# A helical minibinder against a biotin carboxylation domain

The starting design was a 71-residue minibinder that laid its third helix across a biotin carboxylation domain-containing protein from Bilateria.

Target sequence: MDAKCVFFCYIGRSKIEKVLIANRGEIACRVMRTAKKMGVQSVAVYSEADRNSMHVSLADEAYLIGPAASQQSYLRGDKILQVAKESGAQAVHPGYGFLSENTEFAELCKKENIIFIGPPSSAIRDMGIKR

Starting design: QKSSFKKKAKYLWQKDLSQDELTKNLKKLINNEEDFVFAFFFLVLFEELREKGYSSEDAEKKIARFFALWQ

Folding the sequences together gives this model.
Amino acid sequence: MDAKCVFFCYIGRSKIEKVLIANRGEIACRVMRTAKKMGVQSVAVYSEADRNSMHVSLADEAYLIGPAASQQSYLRGDKILQVAKESGAQAVHPGYGFLSENTEFAELCKKENIIFIGPPSSAIRDMGIKR
Amino acid sequence: QKSSFKKKAKYLWQKDLSQDELTKNLKKLINNEEDFVFAFFFLVLFEELREKGYSSEDAEKKIARFFALWQ
């Protein structure tokens, strides 16, 4: 038995098997390619304007989350977490932009027992990353 | 004491491995959620830096800065 697999089970999850990508376009496709190489299924979210985008077709699953405006779609952390729960995704990768530097979203993921794939929220706050 | 995973991961980044080789080696080192998050985040970042034309050396420098900030 692989000791790494057993250790993962001990911390409450046997393995991270599904990741939601909270982004679109080139960065979302890149995250999905990495997920595939790591043996992890990908969940896309998309706005109405991005229904036919490459990242939607590349993902293992895809969910509509709102209209074209990002404030009503890719910036809706509540809807993204709802999709994570519905799809069974155990983690969210925000890519860059949108919610990737949002400390509150990173903390909400932790509260909801969804892994945020990014630096700890304290590091996000300390980095002072420009937009 | 700092995670041995980050130390081993930093060593692997410096070896000029292909993205596939790097991914394979990092997967073997993952022992917990924090290792997974770190590996996934940096694999995506490294691929992006390579695709945007950064040399392996320049990409490694940028990644090393993020390693330092992750603490």
């Amino acid at each position: 038995m692989d000791a790494k697999c057993v250790f993962f089970c001990y911390i409450g999850r046997s393995k991270i098997e599904k990741v939601l990508i909270a982004n679109r376009g080139e960065i979302a496709c890149r995250v999905m390619r990495t997920a595939k190489k790591m043996g992890v299924q990908s969940v896309a979210v998309y706005s109405e304007a991005d229904r036919n985008s490459m990242h939607v077709s590349l993902a293992d699953e895809a969910y509509l989350i709102g209209p074209a405006a990002s404030q009503q779609s890719y910036l809706r952390g509540d809807k993204i977490l709802q999709v994570a729960k519905e799809s069974g995704a155990q983690a969210v990768h925000p890519g860059y932009g949108f919610l990737s530097e949002n400390t509150e979203f990173a903390e909400l993921c932790k509260k909801e027992n969804i892994i945020f794939i990014g630096p700890p929220s304290s590091a996000i706050r300390d980095m002072g990353i420009k937009r | 004491q700092k995670s041995s995973f980050k130390k081993k991961a930093k060593y692997l980044w410096q070896k000029d491995l292909s993205q596939d080789e790097l991914t394979k080696n990092l997967k073997k080192l993952i022992n917990n959620e924090e290792d997974f998050v770190f590996a996934f985040f940096f694999l995506v970042l490294f691929e992006e830096l390579r695709e945007k034309g950064y040399s392996s050396e320049d990409a490694e420098k940028k990644i090393a800065r993020f390693f330092a900030l992750w603490q």

At the centre, the binder's Phe40 sat among the target's Val31, Thr34, Ala35, Met38, His93 and Ile117, flanked on helix 3 by Phe36, Val37, Phe41, Leu43 and Val44. Further along, Glu47, Glu48 and Glu51 faced the basic patch formed by target Arg30 and Arg33. Helix 2 met target Lys37 and Met38, while helix 4 covered the region around target Pro119 and Met127.

All structures and binding effects described here were computed, not measured. Each design was made from the best one so far, called the template.

## F41I and E51R

Together, F41I and E51R were predicted to weaken binding. Ile41 touched target Ile117 but gave up Pro119. Arg51 lost the glutamate's salt bridges to target Arg30 and Arg33, plausibly being repelled by them, although either replacement could have been responsible.

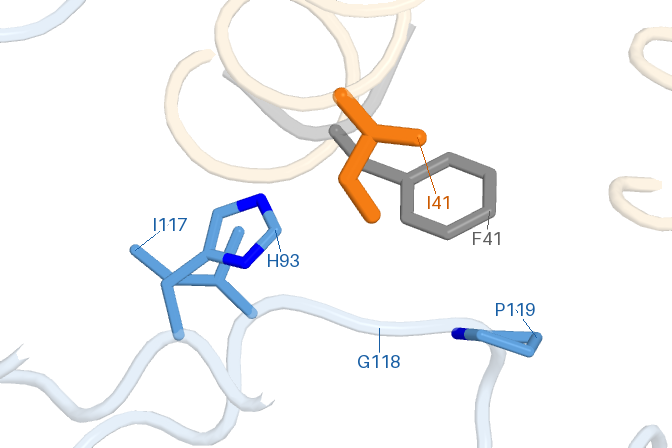
F41I beside target Ile117, Gly118 and Pro119, with the old side chain gray, the new one orange and target residues blue. In every panel, a dashed line is a polar contact in that particular model; the text counts only contacts that most of the models share.

## V37A and L43Y

The design with V37A and L43Y came out far behind in the prediction. Val37 had rested on target Ile117, and Leu43 on Thr34 and Met38. The variant could not be placed reliably, so lost packing and crowding remained only possible explanations.

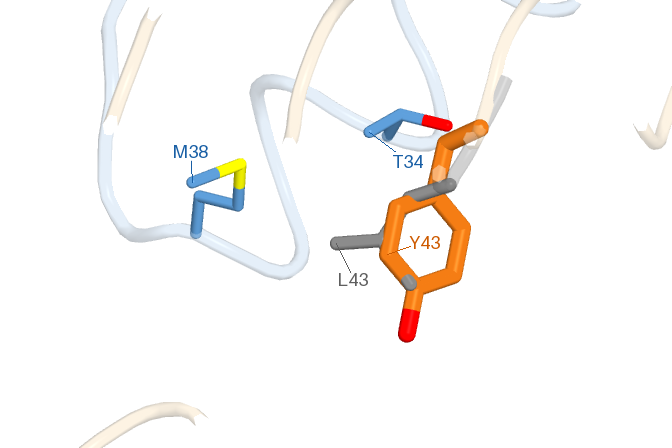
L43Y laid onto the template's pose, near target Thr34 and Met38.

## F40M

F40M left predicted binding about the same, and the template was kept. Methionine retained the ring's target partners except Val31, suggesting that a flexible hydrophobic chain could fill this central pocket comparably.

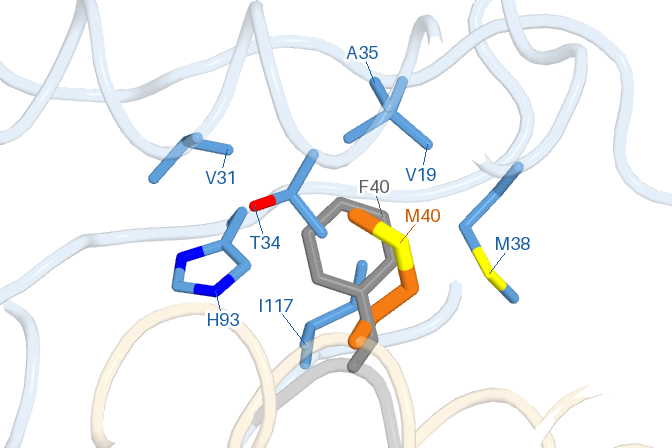
F40M among target Val31, Thr34, Met38, His93 and Ile117.

## V37M and F41V

Combining V37M with F41V was predicted to diminish binding. Met37 added a contact with target Ile115, while Val41 touched Ile117 in place of Gly118 and Pro119. Losing the ring's reach along this loop may have outweighed the gain.

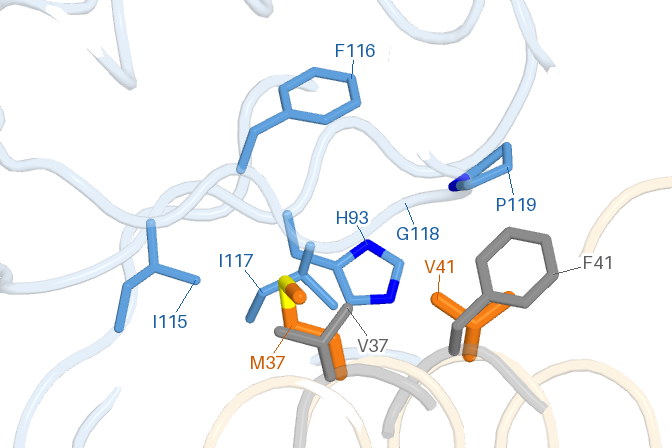
F41V and V37M along the target stretch from Ile115 to Pro119.

## F36Y and F40I

F36Y with F40I was predicted to weaken binding greatly. Phe36 had lain against target Ile16, Met38 and Val40, next to the central pocket. No dependable pose emerged to show whether the added hydroxyl or the branched isoleucine was at fault.

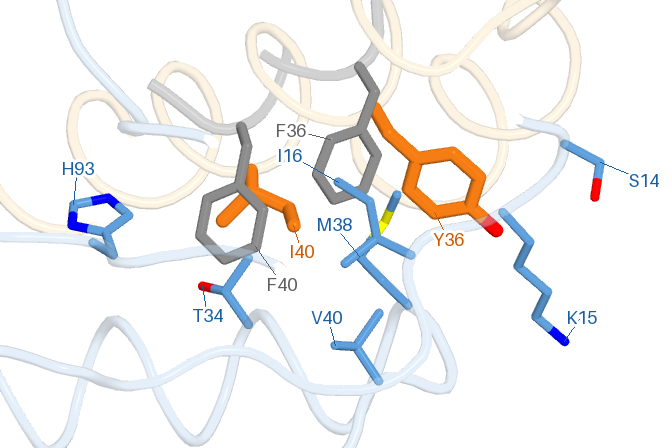
F40I and F36Y with target Ile16, Thr34, Met38 and His93.

## E47Q

On its own, E47Q came out behind in the prediction. The amide stayed against target Arg30 and hydrogen-bonded to Thr34, but both position 47 and the binder's Glu51 lost their salt bridges to target Arg33. A neutral hydrogen bond apparently did not make up for the charge.

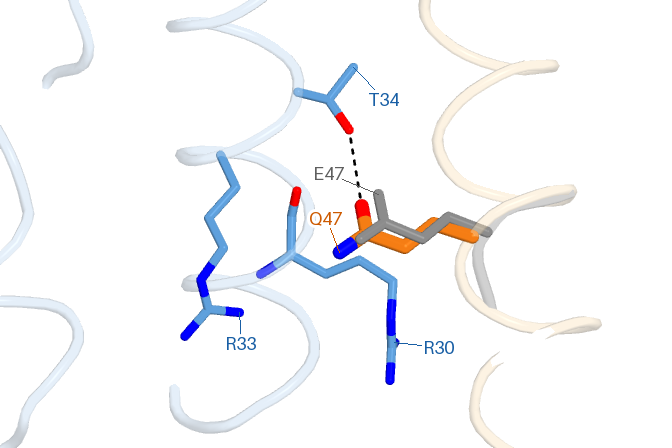
E47Q beside target Arg30, Arg33 and Thr34.

## N31Q and E47D

N31Q and E47D came out about level in the prediction and were not adopted. Loop residue 31 grazed target Tyr10 instead of Phe7. Asp47 paired with target Arg30 rather than Arg33, which also lost its bridge to the binder's Glu51. The shorter acid seemed an adequate substitute.

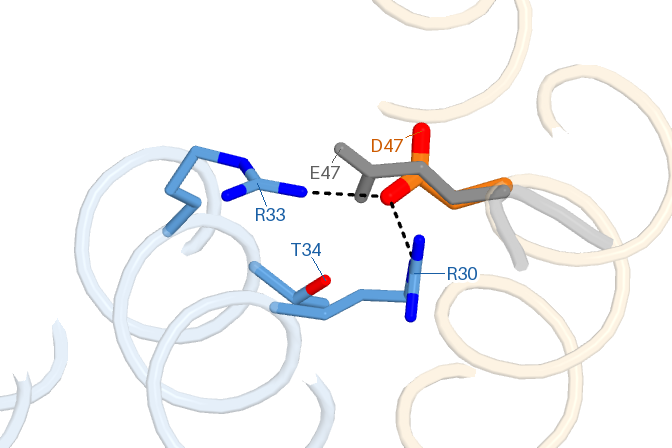
E47D facing target Arg30, Arg33 and Thr34.

## T23S and F36L

The pair T23S and F36L was predicted to diminish binding sharply. In helix 2, Ser23 let go of target Lys37. Leu36 kept target Ile16 but traded Met38 and Val40 for Lys15, so both smaller side chains may have thinned the packing.

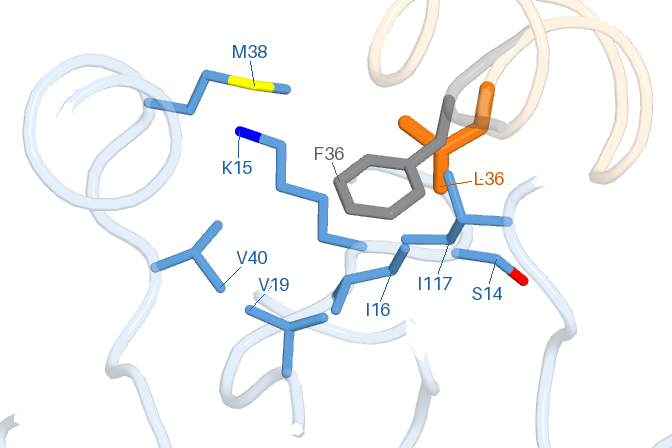
F36L near target Lys15, Ile16, Met38 and Val40.

## F41W

F41W was predicted to strengthen binding. Where phenylalanine had met target Gly118 and Pro119, tryptophan spread over His93, Gly95, Tyr96, Ile117 and Gly118 and hydrogen-bonded to the Ile117 backbone. The indole's broader face and NH donor probably explained the gain, despite some contacts lost elsewhere. This design became the template.

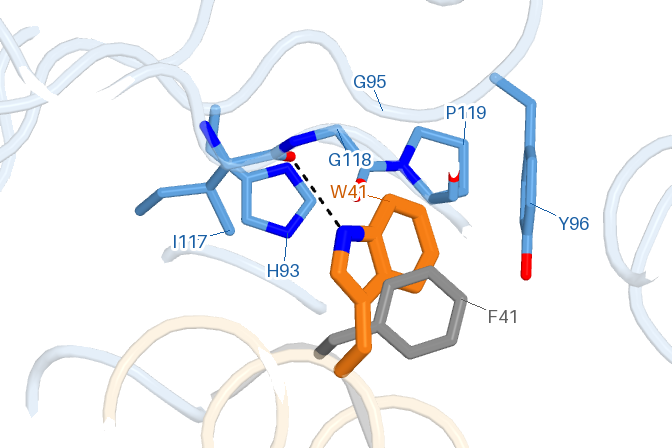
F41W among target His93, Gly95, Tyr96, Ile117 and Gly118.

## V44W and E48Y

Adding V44W and E48Y put the design far behind in the prediction. Trp44 kept valine's partners and extended to target His93, Gly95 and Tyr96, while the binder's Trp41 lost Gly95, hinting that the indoles competed for space. Tyr48 left target Arg30 and only brushed Arg131.

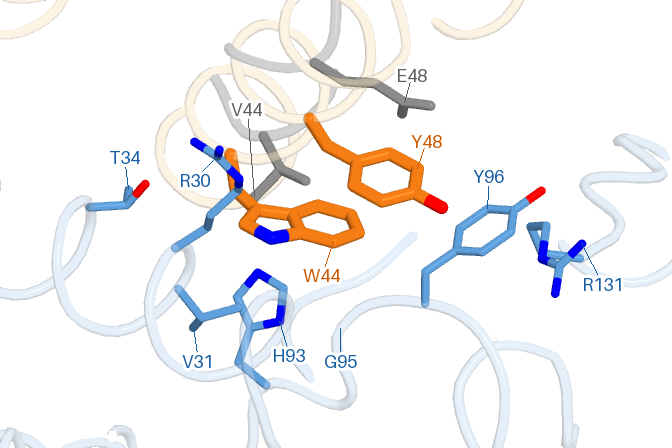
V44W and E48Y with target Arg30, His93, Gly95, Tyr96 and Arg131.

## F36I and E47Q

F36I together with E47Q was predicted to weaken binding markedly. Ile36 reached target Ile11 but lost Met38 and Ile117, and Gln47 exchanged salt bridges to target Arg30 and Arg33 for hydrogen bonds. E47Q had already fared poorly alone, and removing the ring may have added to the cost.

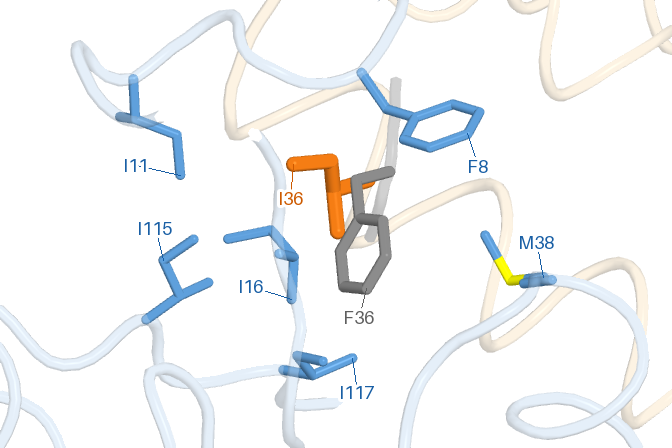
F36I near target Ile11, Ile16, Met38 and Ile117.

## W41P

W41P was predicted to diminish binding severely. Of the indole's target partners only Ile117 remained, without the hydrogen bond. Proline, which lacks a backbone NH, may also have distorted helix 3.

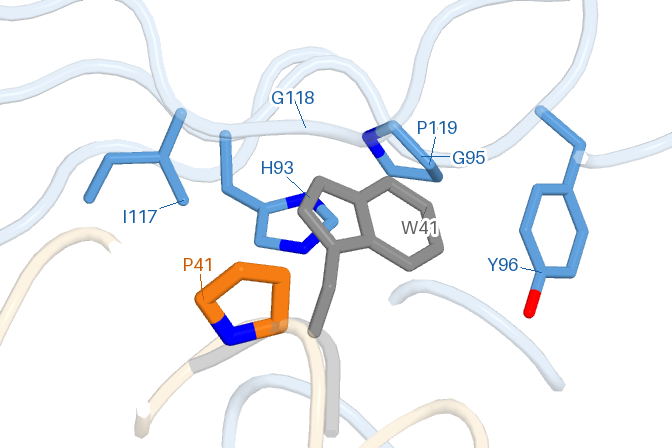
W41P beside target His93, Tyr96, Ile117 and Gly118.

## F40E and E48V

With F40E and E48V, the design fell far behind in the prediction. Phe40 had filled the central pocket and Glu48 had leaned on target Arg30, but the variant had no trustworthy placement. The cost of burying a carboxylate was a likely contributor.

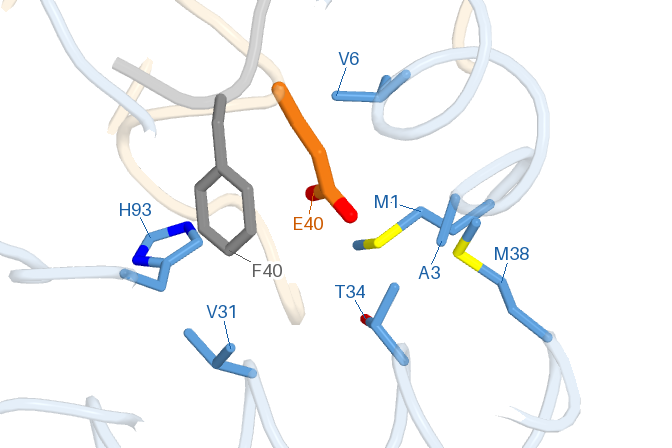
F40E with target Val31, Thr34, Met38 and His93.

## E48D

The replacement E48D was predicted to weaken binding substantially. Asp48 gained a salt bridge to target Arg30, but the binder's Glu47 lost its own to that arginine, and its Lys52 parted from target Glu26. The charge network may have been disturbed, though the contacts did not explain so large an effect.

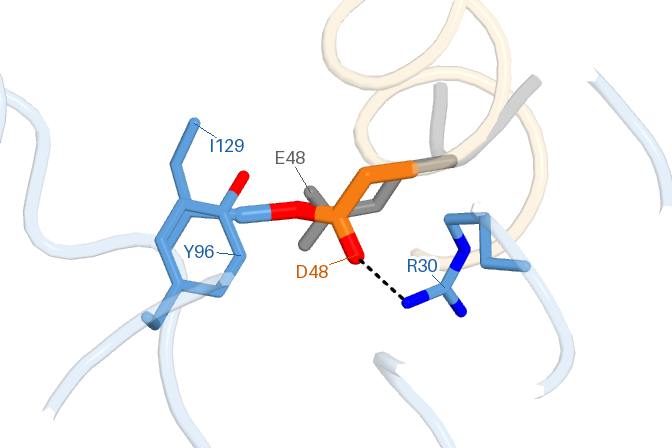
E48D beside target Arg30, Tyr96 and Ile129.

## L43M and K62R

L43M and K62R came out behind in the prediction. Residue 43 shifted from target Met38 to Thr34, perhaps a poorer hydrophobic partner. In helix 4, neither lysine nor arginine at position 62 made lasting contact with the target.

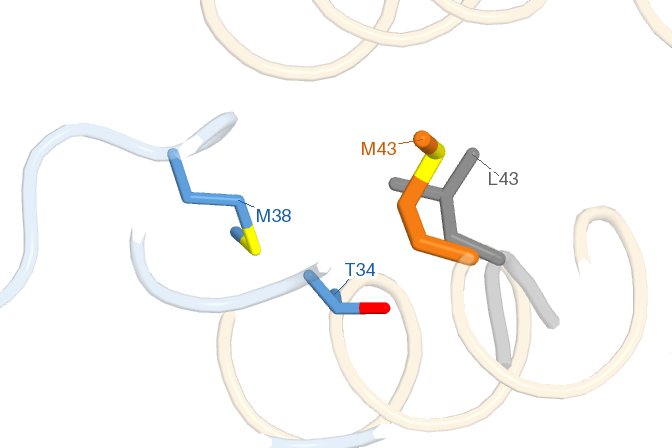
L43M near target Thr34 and Met38.

## E33M and V44Q

Introducing E33M and V44Q was predicted to diminish binding greatly. Met33 lay on target Ile115 as glutamate had. Gln44 hydrogen-bonded to target His93 but lost Arg30 and Val31, and the binder's Trp41 again lost target Gly95, suggesting that a longer polar chain fitted poorly here.

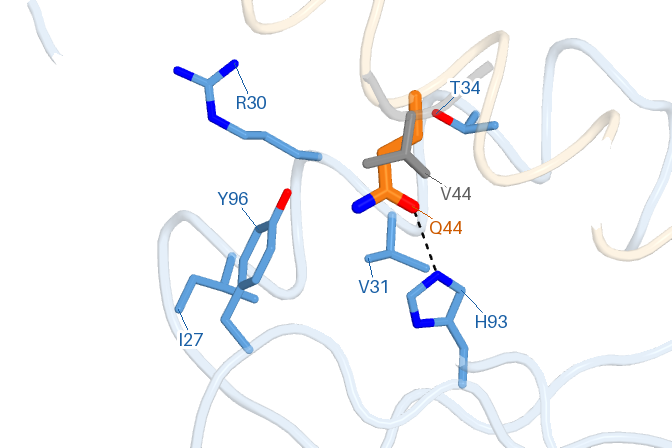
V44Q among target Arg30, Val31, Thr34 and His93.

## E51G

E51G came out far behind in the prediction. Glycine removed the salt bridge to target Arg30 and may have loosened the helix. Relief from the like charge of target Glu26 apparently did not compensate.

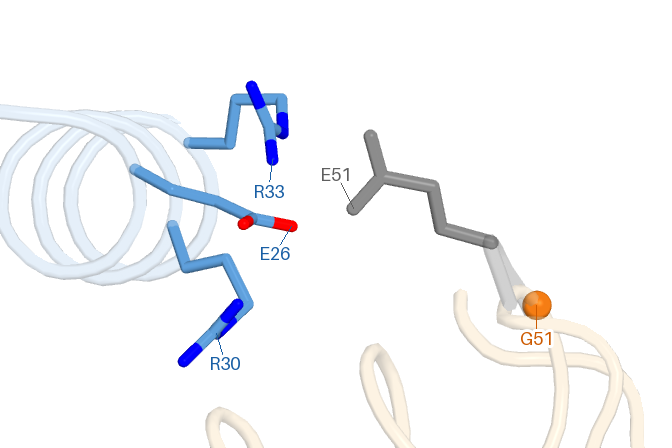
E51G opposite target Glu26, Arg30 and Arg33.

## F40K

F40K was predicted to weaken binding drastically. The binder no longer had a well-defined position on the target, probably because the largely nonpolar pocket that had held phenylalanine could not accommodate a charge.

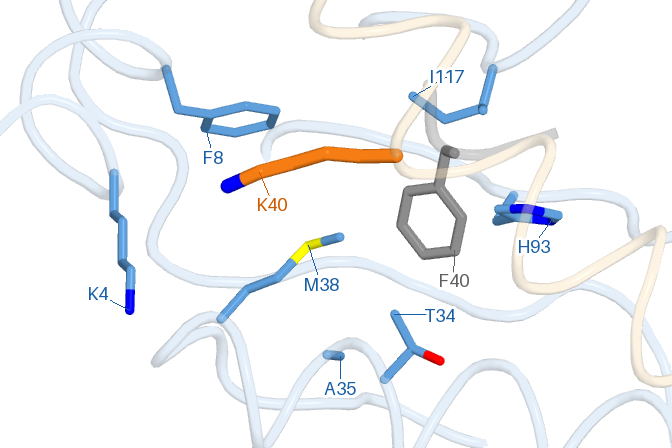
F40K with target Thr34, Ala35, Met38, His93 and Ile117.

## K27M and E47D

K27M combined with E47D was predicted to boost binding. In helix 2, Met27 gave up lysine's hydrogen bond to the target Met38 backbone, stayed against that residue and reached Phe7 and Cys9. The binder's Phe36 gained target Cys9, Ile11 and Ile115, while Asp47 kept the bridges to Arg30 and Arg33. The enlarged hydrophobic cluster was a plausible cause, but K27M was never tested alone. Both replacements were kept.

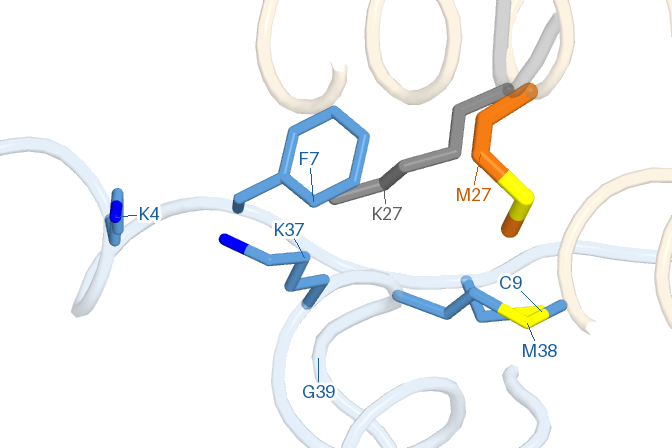
K27M beside target Phe7, Cys9 and Met38.

## What the target wants from a binder

The best design carried K27M, F41W and E47D, and came out far ahead of the start in the prediction.

Its sequence: QKSSFKKKAKYLWQKDLSQDELTKNLMKLINNEEDFVFAFWFLVLFDELREKGYSSEDAEKKIARFFALWQ

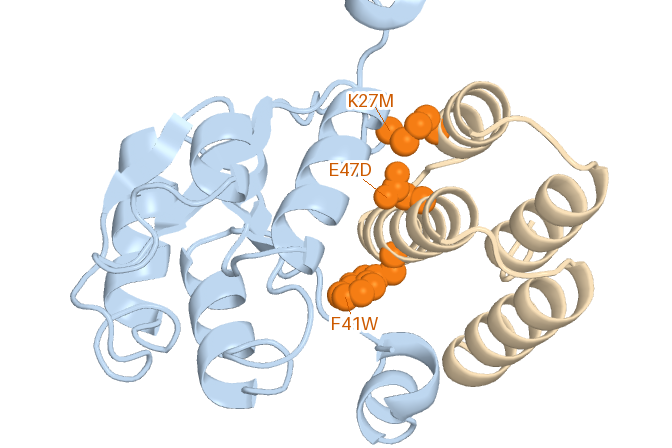
The final complex, with the target pale blue, the binder pale orange and side chains that differ from the start as orange spheres.

The predictions favored a hydrophobic core on helix 3. Position 40 suited phenylalanine or methionine in the central pocket, and position 41 did best with tryptophan, which offered a broad face and a hydrogen bond to the target's Ile117 backbone. Around them, Phe36, Leu43 and the compact Val37 and Val44 were best retained, and Met27 extended the core toward target Phe7 and Cys9, although these positions were only changed in pairs.

Opposite target Arg30 and Arg33, the predictions favored acids: either aspartate or glutamate at 47, and glutamate at 48 and 51. They disfavored a charge at 40, a smaller side chain at 41, a shorter acid at 48, and loss of the negative charge at 47 or 51.